Researcher: This site on single-stranded DNA-binding protein offers an exposed strand edge, with backbone groups needing hydrogen-bond partners, amid a mix of greasy and charged side chains. How does a minibinder satisfy both?

The target is MNITGRLTTDAQVRNVSNSKTVVNFSVVINDSYKNKAGERIEQTTYFDCAYWISPNVAKILKKGAVVELTGKVSARAWTGSDGQPHAGLNFNTSQIKLHGSGKKAETAKAPTGNSNDDEKDDLPF

The starting binder is SRLERQIIRAFARLARQFARAARYYQRKSGKRYDIIVPFDYDGTFDVTVRNSDGDVYEFNERADGDPYGDDREYLRAVIRRIRRLARRIRRILQ

Predicted complex (target, then binder):
């Protein structure tokens, strides 16, 4: 699966074991589509991304950078350490392509909290 | 692609629905939940539900569509399977 979006923070490098490092970063995607009623719906989606192949890529993964990612998406919901429910998308990244890096790319303003306009959808769940 | 974006939107909704369900049933049972659903583009969903009692529930679902065929048909197959797995997860949370 392939996604394209902007980093919301600088990537972080974390040592997991003696021979394993992970690069963690968050990516935002702004999207729009028409619903069943023909209304234009704008949607912001965040991904918690991990890249296990090389820590050196973190040097070019800065806030606002536009990246094209190849990998596997997961839906996750969990109870946080604060006792509150959380939901998110994880992305296990196998390939990173940097598109026009730098500070010129404005980070899309993420709506706080309820960033999704799906509330009128008829999904059965 | 457009198909990929539509699948991502369905997954974002799925994650939010699971968080809401987990909160609702946490209030009733006192159990905390961790729900993880990886998706392979071949249409496979691997579901894991863990609770604070240490119970682990695992199952697989697969969309009945051809990911290399018609995009609209594949999207519908993925959505049908998401609906099914959502129902199974709600039963586990109960």
């Amino acid at each position: 699966m392939n996604i394209t979006g902007r980093l919301t923070t600088d990537a972080q490098v974390r040592n997991v074991s003696n021979s394993k490092t992970v690069v963690n970063f968050s990516v935002v995607i702004n999207d729009s589509y028409k619903n069943k009623a023909g209304e234009r719906i704008e949607q912001t989606t965040y991904f918690d991304c991990a890249y296990w192949i090389s820590p050196n890529v973190a040097k070019i993964l800065k806030k606002g950078a536009v990246v094209e990612l190849t990998g596997k998406v997961s839906a996750r919901a969990w109870t946080g350490s604060d006792g509150q429910p959380h939901a998110g998308l994880n992305f296990n990244t196998s390939q990173i392509k940097l598109h026009g890096s730098g500070k010129k790319a404005e980070t899309a303003k993420a709506p706080t909290g309820n960033s999704n306009d799906d509330e009128k959808d008829d999904l059965p769940f | 692609s457009r198909l990929e974006r539509q699948i991502i939107r369905a997954f974002a909704r799925l994650a939010r629905q699971f968080a809401r369900a987990a909160r609702y049933y946490q209030r009733k049972s006192g159990k905390r939940y961790d729900i993880i659903v990886p998706f392979d583009y071949d249409g496979t969903f691997d579901v894991t539900v863990r609770n604070s009692d240490g119970d682990v529930y695992e199952f697989n679902e697969r969309a009945d569509g051809d990911p290399y065929g018609d995009d609209r048909e594949y999207l519908r197959a993925v959505i049908r399977r998401i609906r099914r797995l959502a129902r199974r997860i709600r039963r586990i949370l109960q």

Modeller: It pairs a strand with that edge, along target Val73 to Thr79, and lays its first helix alongside. All structures and binding changes here are computed predictions, not laboratory measurements. Each candidate mutates the best binder so far, the incumbent, and is compared with it.

Researcher: What do Phe11Trp and Gln17Ile in the first helix do, with Arg32Gln in a loop?

Modeller: They give a large predicted loss, so the start stays. Trp11 trades target Ser74 for Val73 and Leu89, Ile17 meets target Asp122, and Gln32 still touches target Thr79. Hydrogen bonds to the backbone of target Asn2 and Thr79 disappear. The bulky indole may unseat the binder, though no mutation is isolated.

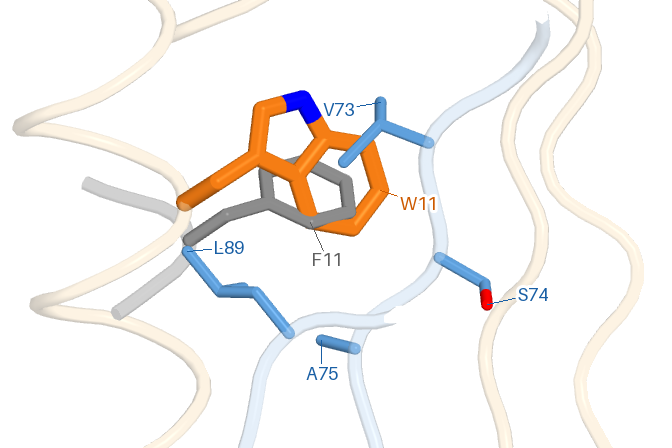
Phe11Trp, with the old side chain gray, the new one orange, and target Val73, Ser74, Ala75 and Leu89 blue. Here and below, any dashes link polar atoms that lie close in one sampled model; some don't hold up in repeat predictions, and the text doesn't count them.

Researcher: And Glu4His, Arg9Met and Arg13Asn, along that helix?

Modeller: Predicted binding is about level, so they are dropped. His4 preserves the contacts with target Met1 and Asn2, and position 13 has no stable partner either way. Met9 keeps target Gln43 but gives up Tyr33 and the Asp31 salt bridge, suggesting that bridge is dispensable.

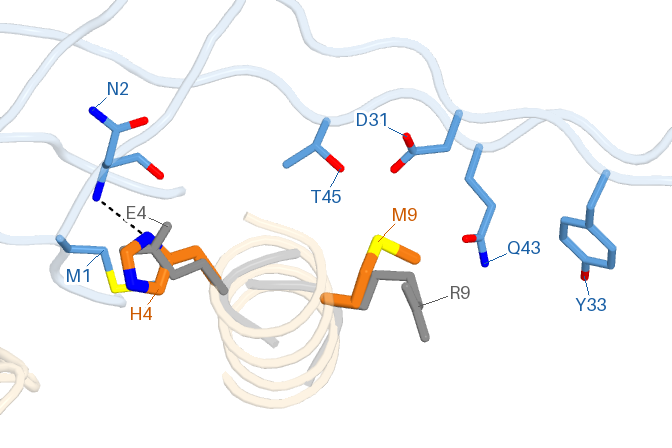
Arg9Met and Glu4His with target Met1, Asn2, Asp31 and Gln43.

Researcher: What about shortening two helix side chains, with Glu4Ala and Ile7Val?

Modeller: The pair is computed to be neutral. Ala4 loses the hydrogen bond to target Asn2's backbone, apparently at little cost, while Val7 still reaches target Met1.

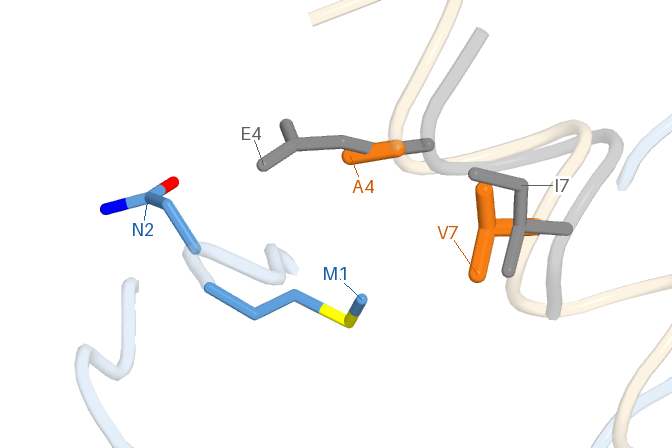
Glu4Ala and Ile7Val beside target Met1 and Asn2.

Researcher: How does Phe18Leu fare, further along the helix?

Modeller: It brings a predicted gain and becomes the incumbent. Either side chain only grazes target Ala77, so the effect looks indirect. Binder Ala10, Leu14 and Ala15 now meet target Phe125, Ala75 and Ala87 respectively, although binder Gln26 loses its bond to target Thr79. Leucine may let the helix settle better.

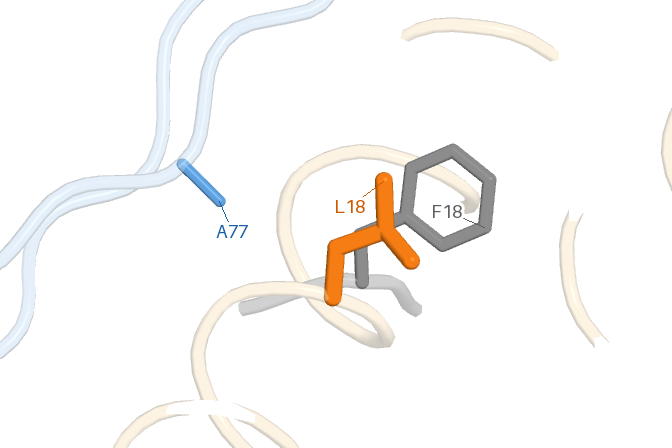
Phe18Leu near target Ala77.

Researcher: What follows from Arg5Glu, Arg9Leu and Leu18Thr in the same helix?

Modeller: A predicted loss, so Leu18 stays. Glu5 has no stable partner, Leu9 surrenders target Asp31 and Tyr33, and Thr18 touches target Ala77 while binder Leu14 leaves target Ala75. Removing positive charge near an aspartate could matter, as could threonine's poor fit to helices.

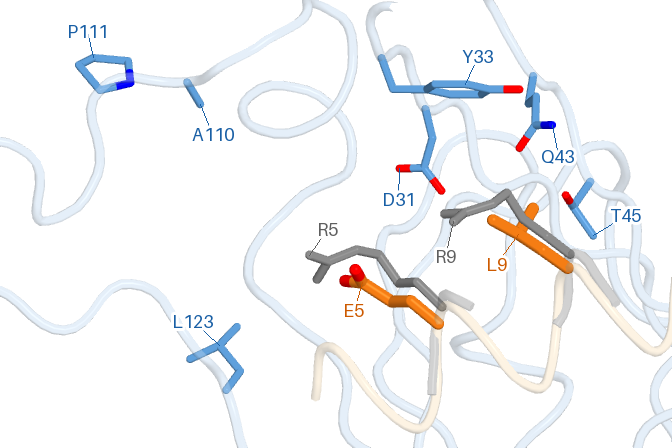
Arg9Leu and Arg5Glu with target Asp31, Tyr33 and Gln43.

Researcher: And the helix aromatics Ile8Tyr and Gln17Phe?

Modeller: There is no clear predicted change. Tyr8 keeps target Phe47, exchanges Met1 for Ile3, Ile29 and Thr45, and hydrogen-bonds to Asp31. Position 17 loses target Phe125. Neither mutation is kept.

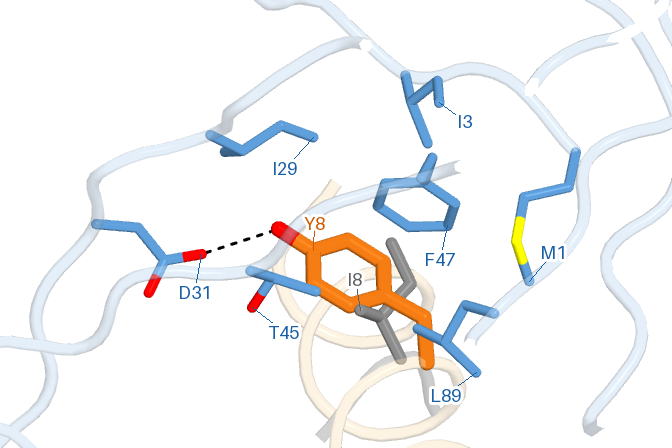
Ile8Tyr among target Ile3, Ile29, Asp31, Thr45 and Phe47.

Researcher: What happens with Ala10Val and Ala22Ile, also helical?

Modeller: They are computed to be favorable, and both carry forward. Ala22 has no lasting contact, whereas Ile22 nestles against target Ala77, Trp78 and Pro85. Binder Gln26 gains hydrogen bonds to target Thr79 and Gly83, and binder Arg32 to target Gly80. Val10 loses target Phe125, so covering that nonpolar patch with isoleucine is the likelier cause, though unproven.

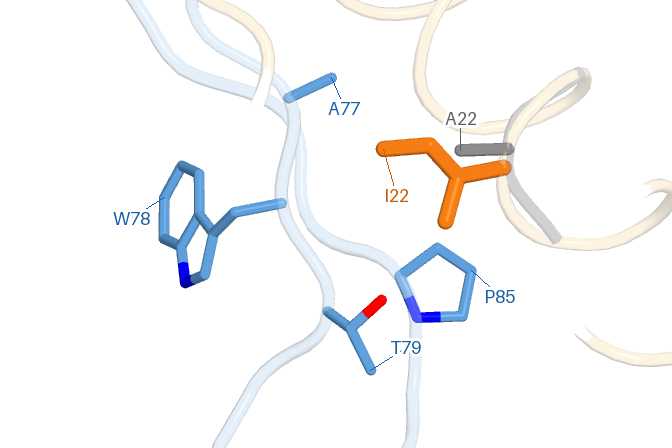
Ala22Ile with target Ala77, Trp78 and Pro85.

Researcher: How about Ala19Met in the helix and Arg32Leu in the loop?

Modeller: The prediction hardly moves, and the incumbent stays. Met19 extends from target Ala87 to Pro85 and His86. Leu32 retains target Thr79, but its side chain cannot hydrogen-bond to Gly80. The effects may cancel, or both be small.

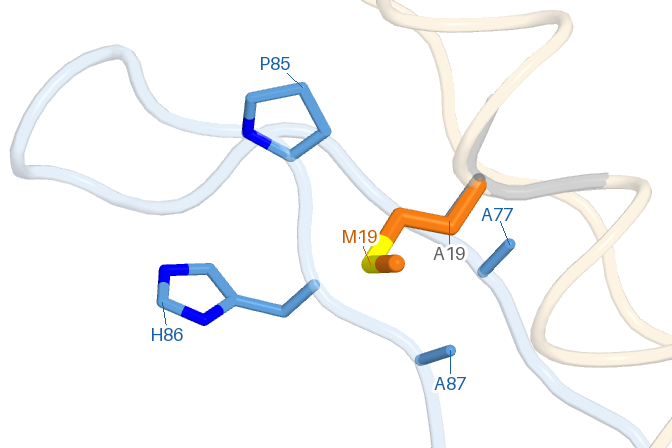
Ala19Met with target Pro85, His86 and Ala87, the old binder overlaid on the new pose.

Researcher: And Ile35Val and Ile36Glu in the pairing strand, with Asp66Glu in a loop?

Modeller: This candidate is a predicted tie. Val35 maintains backbone pairing with target Ala77, while Glu36 stays against target Ser74 and adds hydrogen bonds to it and Asn90. Those bonds may only repay the cost of shedding water. Position 66 remains unengaged.

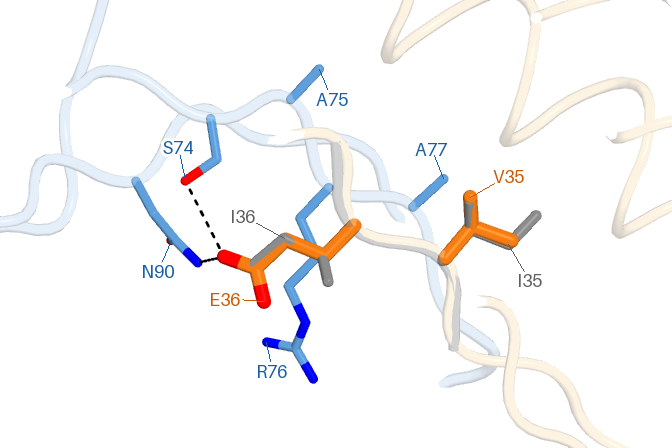
Ile36Glu and Ile35Val with target Ser74, Ala77 and Asn90, the old binder overlaid on the new pose.

Researcher: What does Tyr33Thr do on that strand?

Modeller: It leaves predicted binding much the same. Both residues bond to target Thr79 through their backbone, which plausibly makes the ring unnecessary. Contacts shift elsewhere without net benefit, so Tyr33 stays.

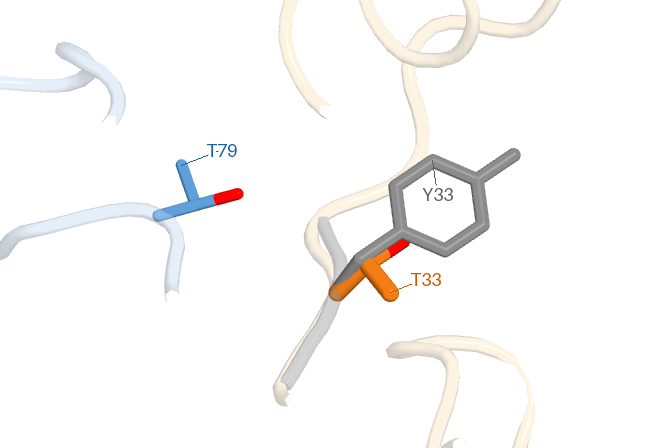
Tyr33Thr beside target Thr79, the old binder overlaid on the new pose.

Researcher: Back in the helix, what of Glu4Met, Ile8Leu and Ala15Lys?

Modeller: Neither gain nor loss is predicted, and none is kept. Met4 forfeits the hydrogen bond to target Asn2. Leu8 spreads from target Phe47 to Met1, Ile3 and Val73, and Lys15 swaps target Ala75 for Gly88 and Leu89. Touching more residues need not mean fitting better.

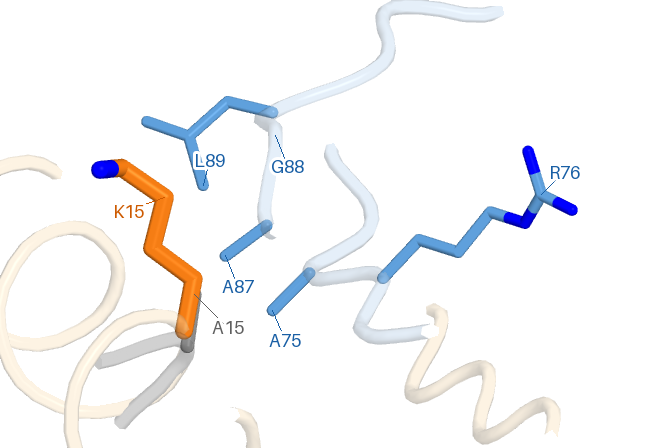
Ala15Lys with target Ala87, Gly88 and Leu89, the old binder overlaid on the new pose.

Researcher: And Phe11Ile and Gln26Met in the helix, with Phe39Pro in the strand?

Modeller: Together they are computed to be unfavorable. Ile11 moves from target Ala75 to Val73 and Leu89, and Met26 loses the hydrogen bonds to target Thr79 and Gly83. Proline has no amide hydrogen, and backbone pairing with target Val73 disappears. Any of these could contribute.

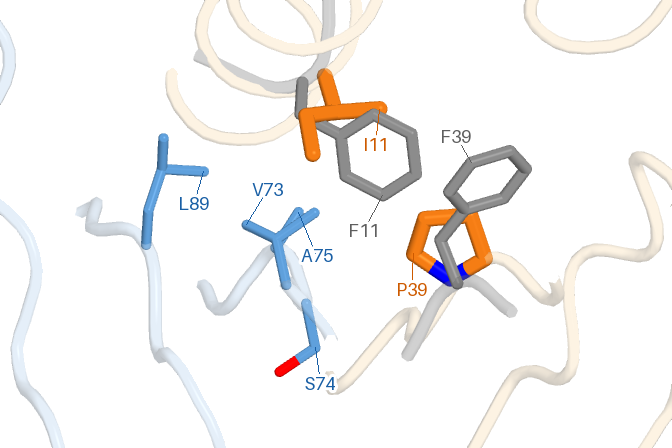
Phe11Ile and Phe39Pro with target Val73, Ala75 and Leu89.

Researcher: What about Arg9Lys and Arg16Val in the helix, with Val37Leu in the strand?

Modeller: The result is a predicted loss. Lys9 keeps the salt bridge to target Asp31 but leaves Tyr33, position 16 still only brushes target Ala87, and Leu37 still pairs with target Ala75. However, binder Leu14 and Ala15 both lose that alanine, so the longer Leu37 may displace the helix.

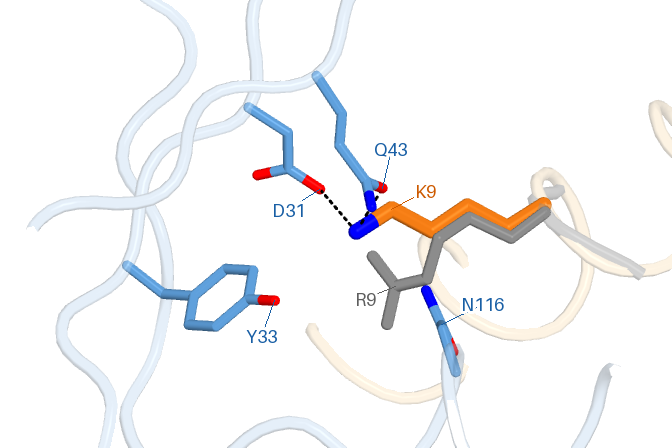
Arg9Lys with target Asp31, Tyr33 and Gln43, the old binder overlaid on the new pose.

Researcher: How do Ala12Val in the helix and Ile36Phe and Pro38Glu in the strand fare?

Modeller: They yield a predicted gain and form the new incumbent. Val12 firms up a marginal contact with target Leu89. Phe36 adds target Arg76 to Ser74, and Glu38 lies against target Lys72 and Ser74, where proline makes little contact. Aromatic rings suit arginine, glutamate complements lysine, and removing proline may regularize the strand, but the credit cannot be divided.

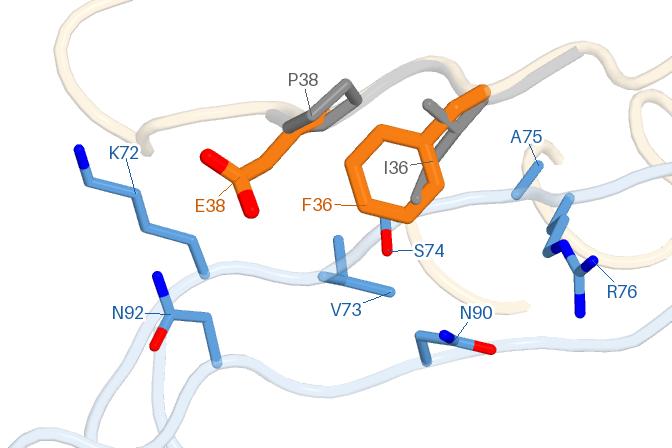
Ile36Phe and Pro38Glu with target Lys72, Ser74 and Arg76, the old binder overlaid on the new pose.

Researcher: And Ala86Leu, in the second helix?

Modeller: It is computed to be neutral and is set aside. Unlike alanine, leucine reaches target Phe125, but that residue ends a probably flexible tail, which may offer little anchorage.

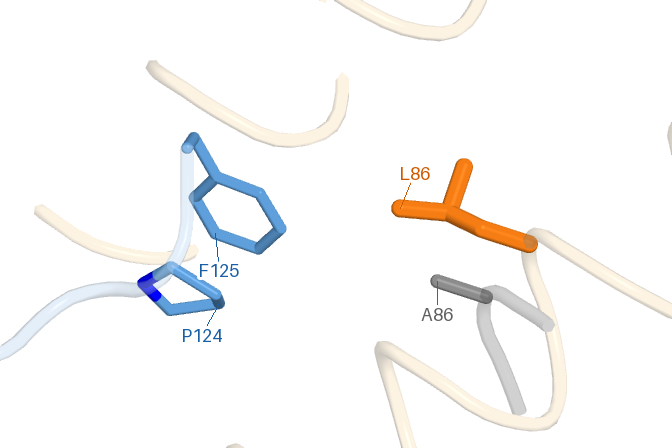
Ala86Leu near target Pro124 and Phe125.

Researcher: What of Ala86Arg there, with Arg32Tyr in the loop?

Modeller: Predicted binding holds steady. Arg86 finds no lasting partner. Tyr32 keeps target Thr79 and replaces the Gly80 hydrogen bond with contact at Gly83, again suggesting a tolerant loop position.

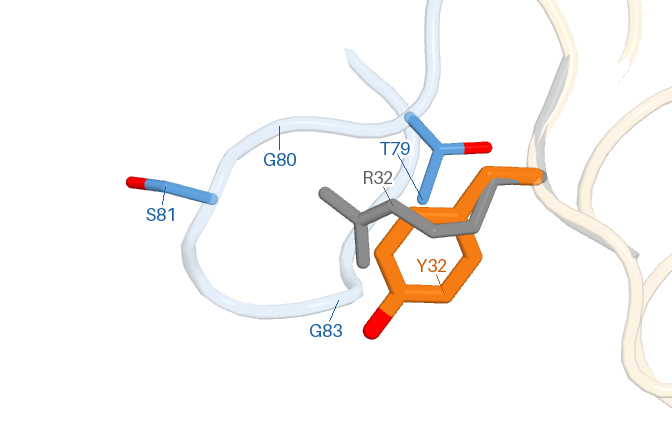
Arg32Tyr with target Thr79, Gly80 and Gly83.

Researcher: What does Leu14Phe do in the first helix?

Modeller: It makes no appreciable predicted difference, so Leu14 stays. The ring only skims target Ala75, where leucine sits snugly. Binder Arg2 and Arg9 gain salt bridges to Glu119 in the target's tail, without net advantage.

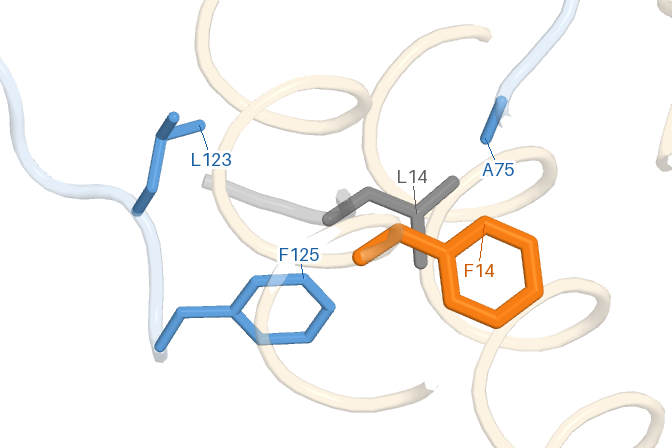
Leu14Phe with target Ala75, Leu123 and Phe125.

Researcher: And Asp34Tyr and Phe39Tyr in the strand, with Tyr41Val just beyond?

Modeller: They come out even in the prediction. Tyr34 loses the salt bridge to target Arg76 but rests against it and Trp78. Tyr39 preserves pairing with target Val73, and both it and Val41 still touch target Met1. Retained packing and pairing seem sufficient.

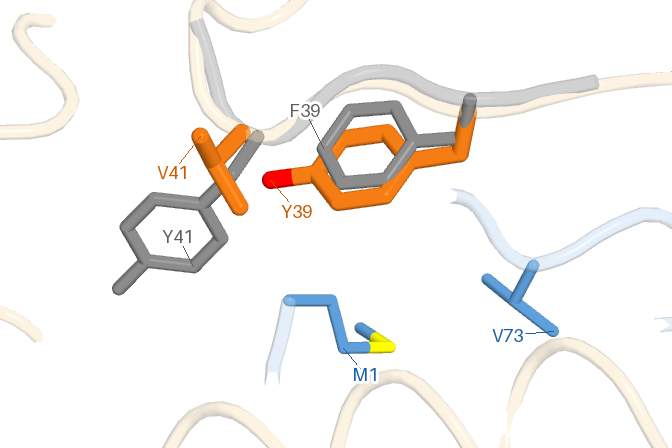
Phe39Tyr and Tyr41Val with target Met1 and Val73.

Researcher: How about Arg2Tyr and Arg23Ala in the first helix, with Leu75Tyr in the second?

Modeller: Computed binding is essentially unchanged, and the incumbent stands. Binder positions 2 and 75 have no stable target partner before or after. Ala23 still meets target Pro85, and the lost hydrogen bond to target Gln84 appears expendable.

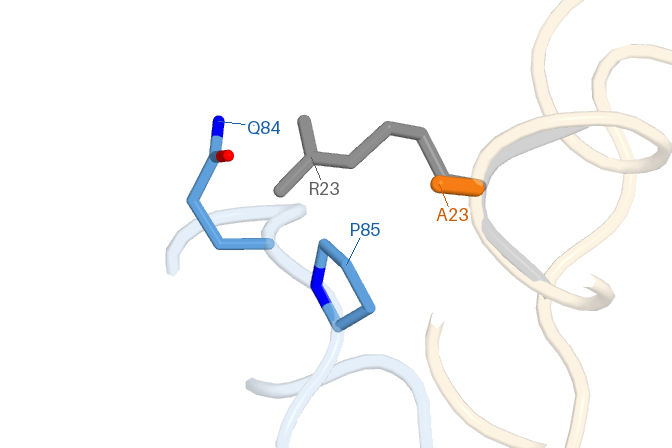
Arg23Ala beside target Gln84 and Pro85.

Researcher: Which candidate is best overall?

Modeller: The one carrying Ala10Val, Ala12Val, Phe18Leu, Ala22Ile, Ile36Phe and Pro38Glu, a large predicted gain over the start, with a confidently modelled interface.

Its sequence is SRLERQIIRVFVRLARQLARAIRYYQRKSGKRYDIFVEFDYDGTFDVTVRNSDGDVYEFNERADGDPYGDDREYLRAVIRRIRRLARRIRRILQ

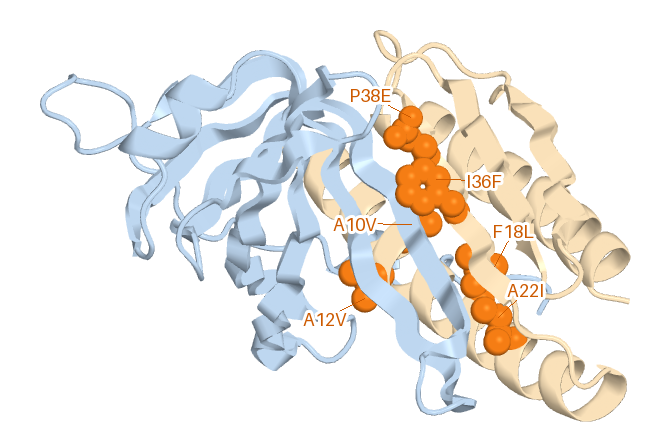
The final complex, with the target pale blue, the binder pale orange, and side chains differing from the start as orange spheres.

Researcher: So what does this target want from a binder?

Modeller: The predictions favor unbroken backbone pairing from binder positions 33, 35, 37 and 39 to target Thr79, Ala77, Ala75 and Val73. On that strand they favor an aromatic at 36 beside target Arg76 and glutamate at 38 beside target Lys72, as a set with helix Val12 against target Leu89. The helix does best with fitted nonpolar side chains: Phe11 over the target strand, leucine at 18, and isoleucine at 22 against target Ala77, Trp78 and Pro85.

They argue against proline at 39, tryptophan or isoleucine at 11, threonine at 18 and leucine at 37, although each warning comes from combined mutations. Binder positions 4, 32 and 33 appear tolerant, and extra contacts with the target's tail bring no reliable predicted gain.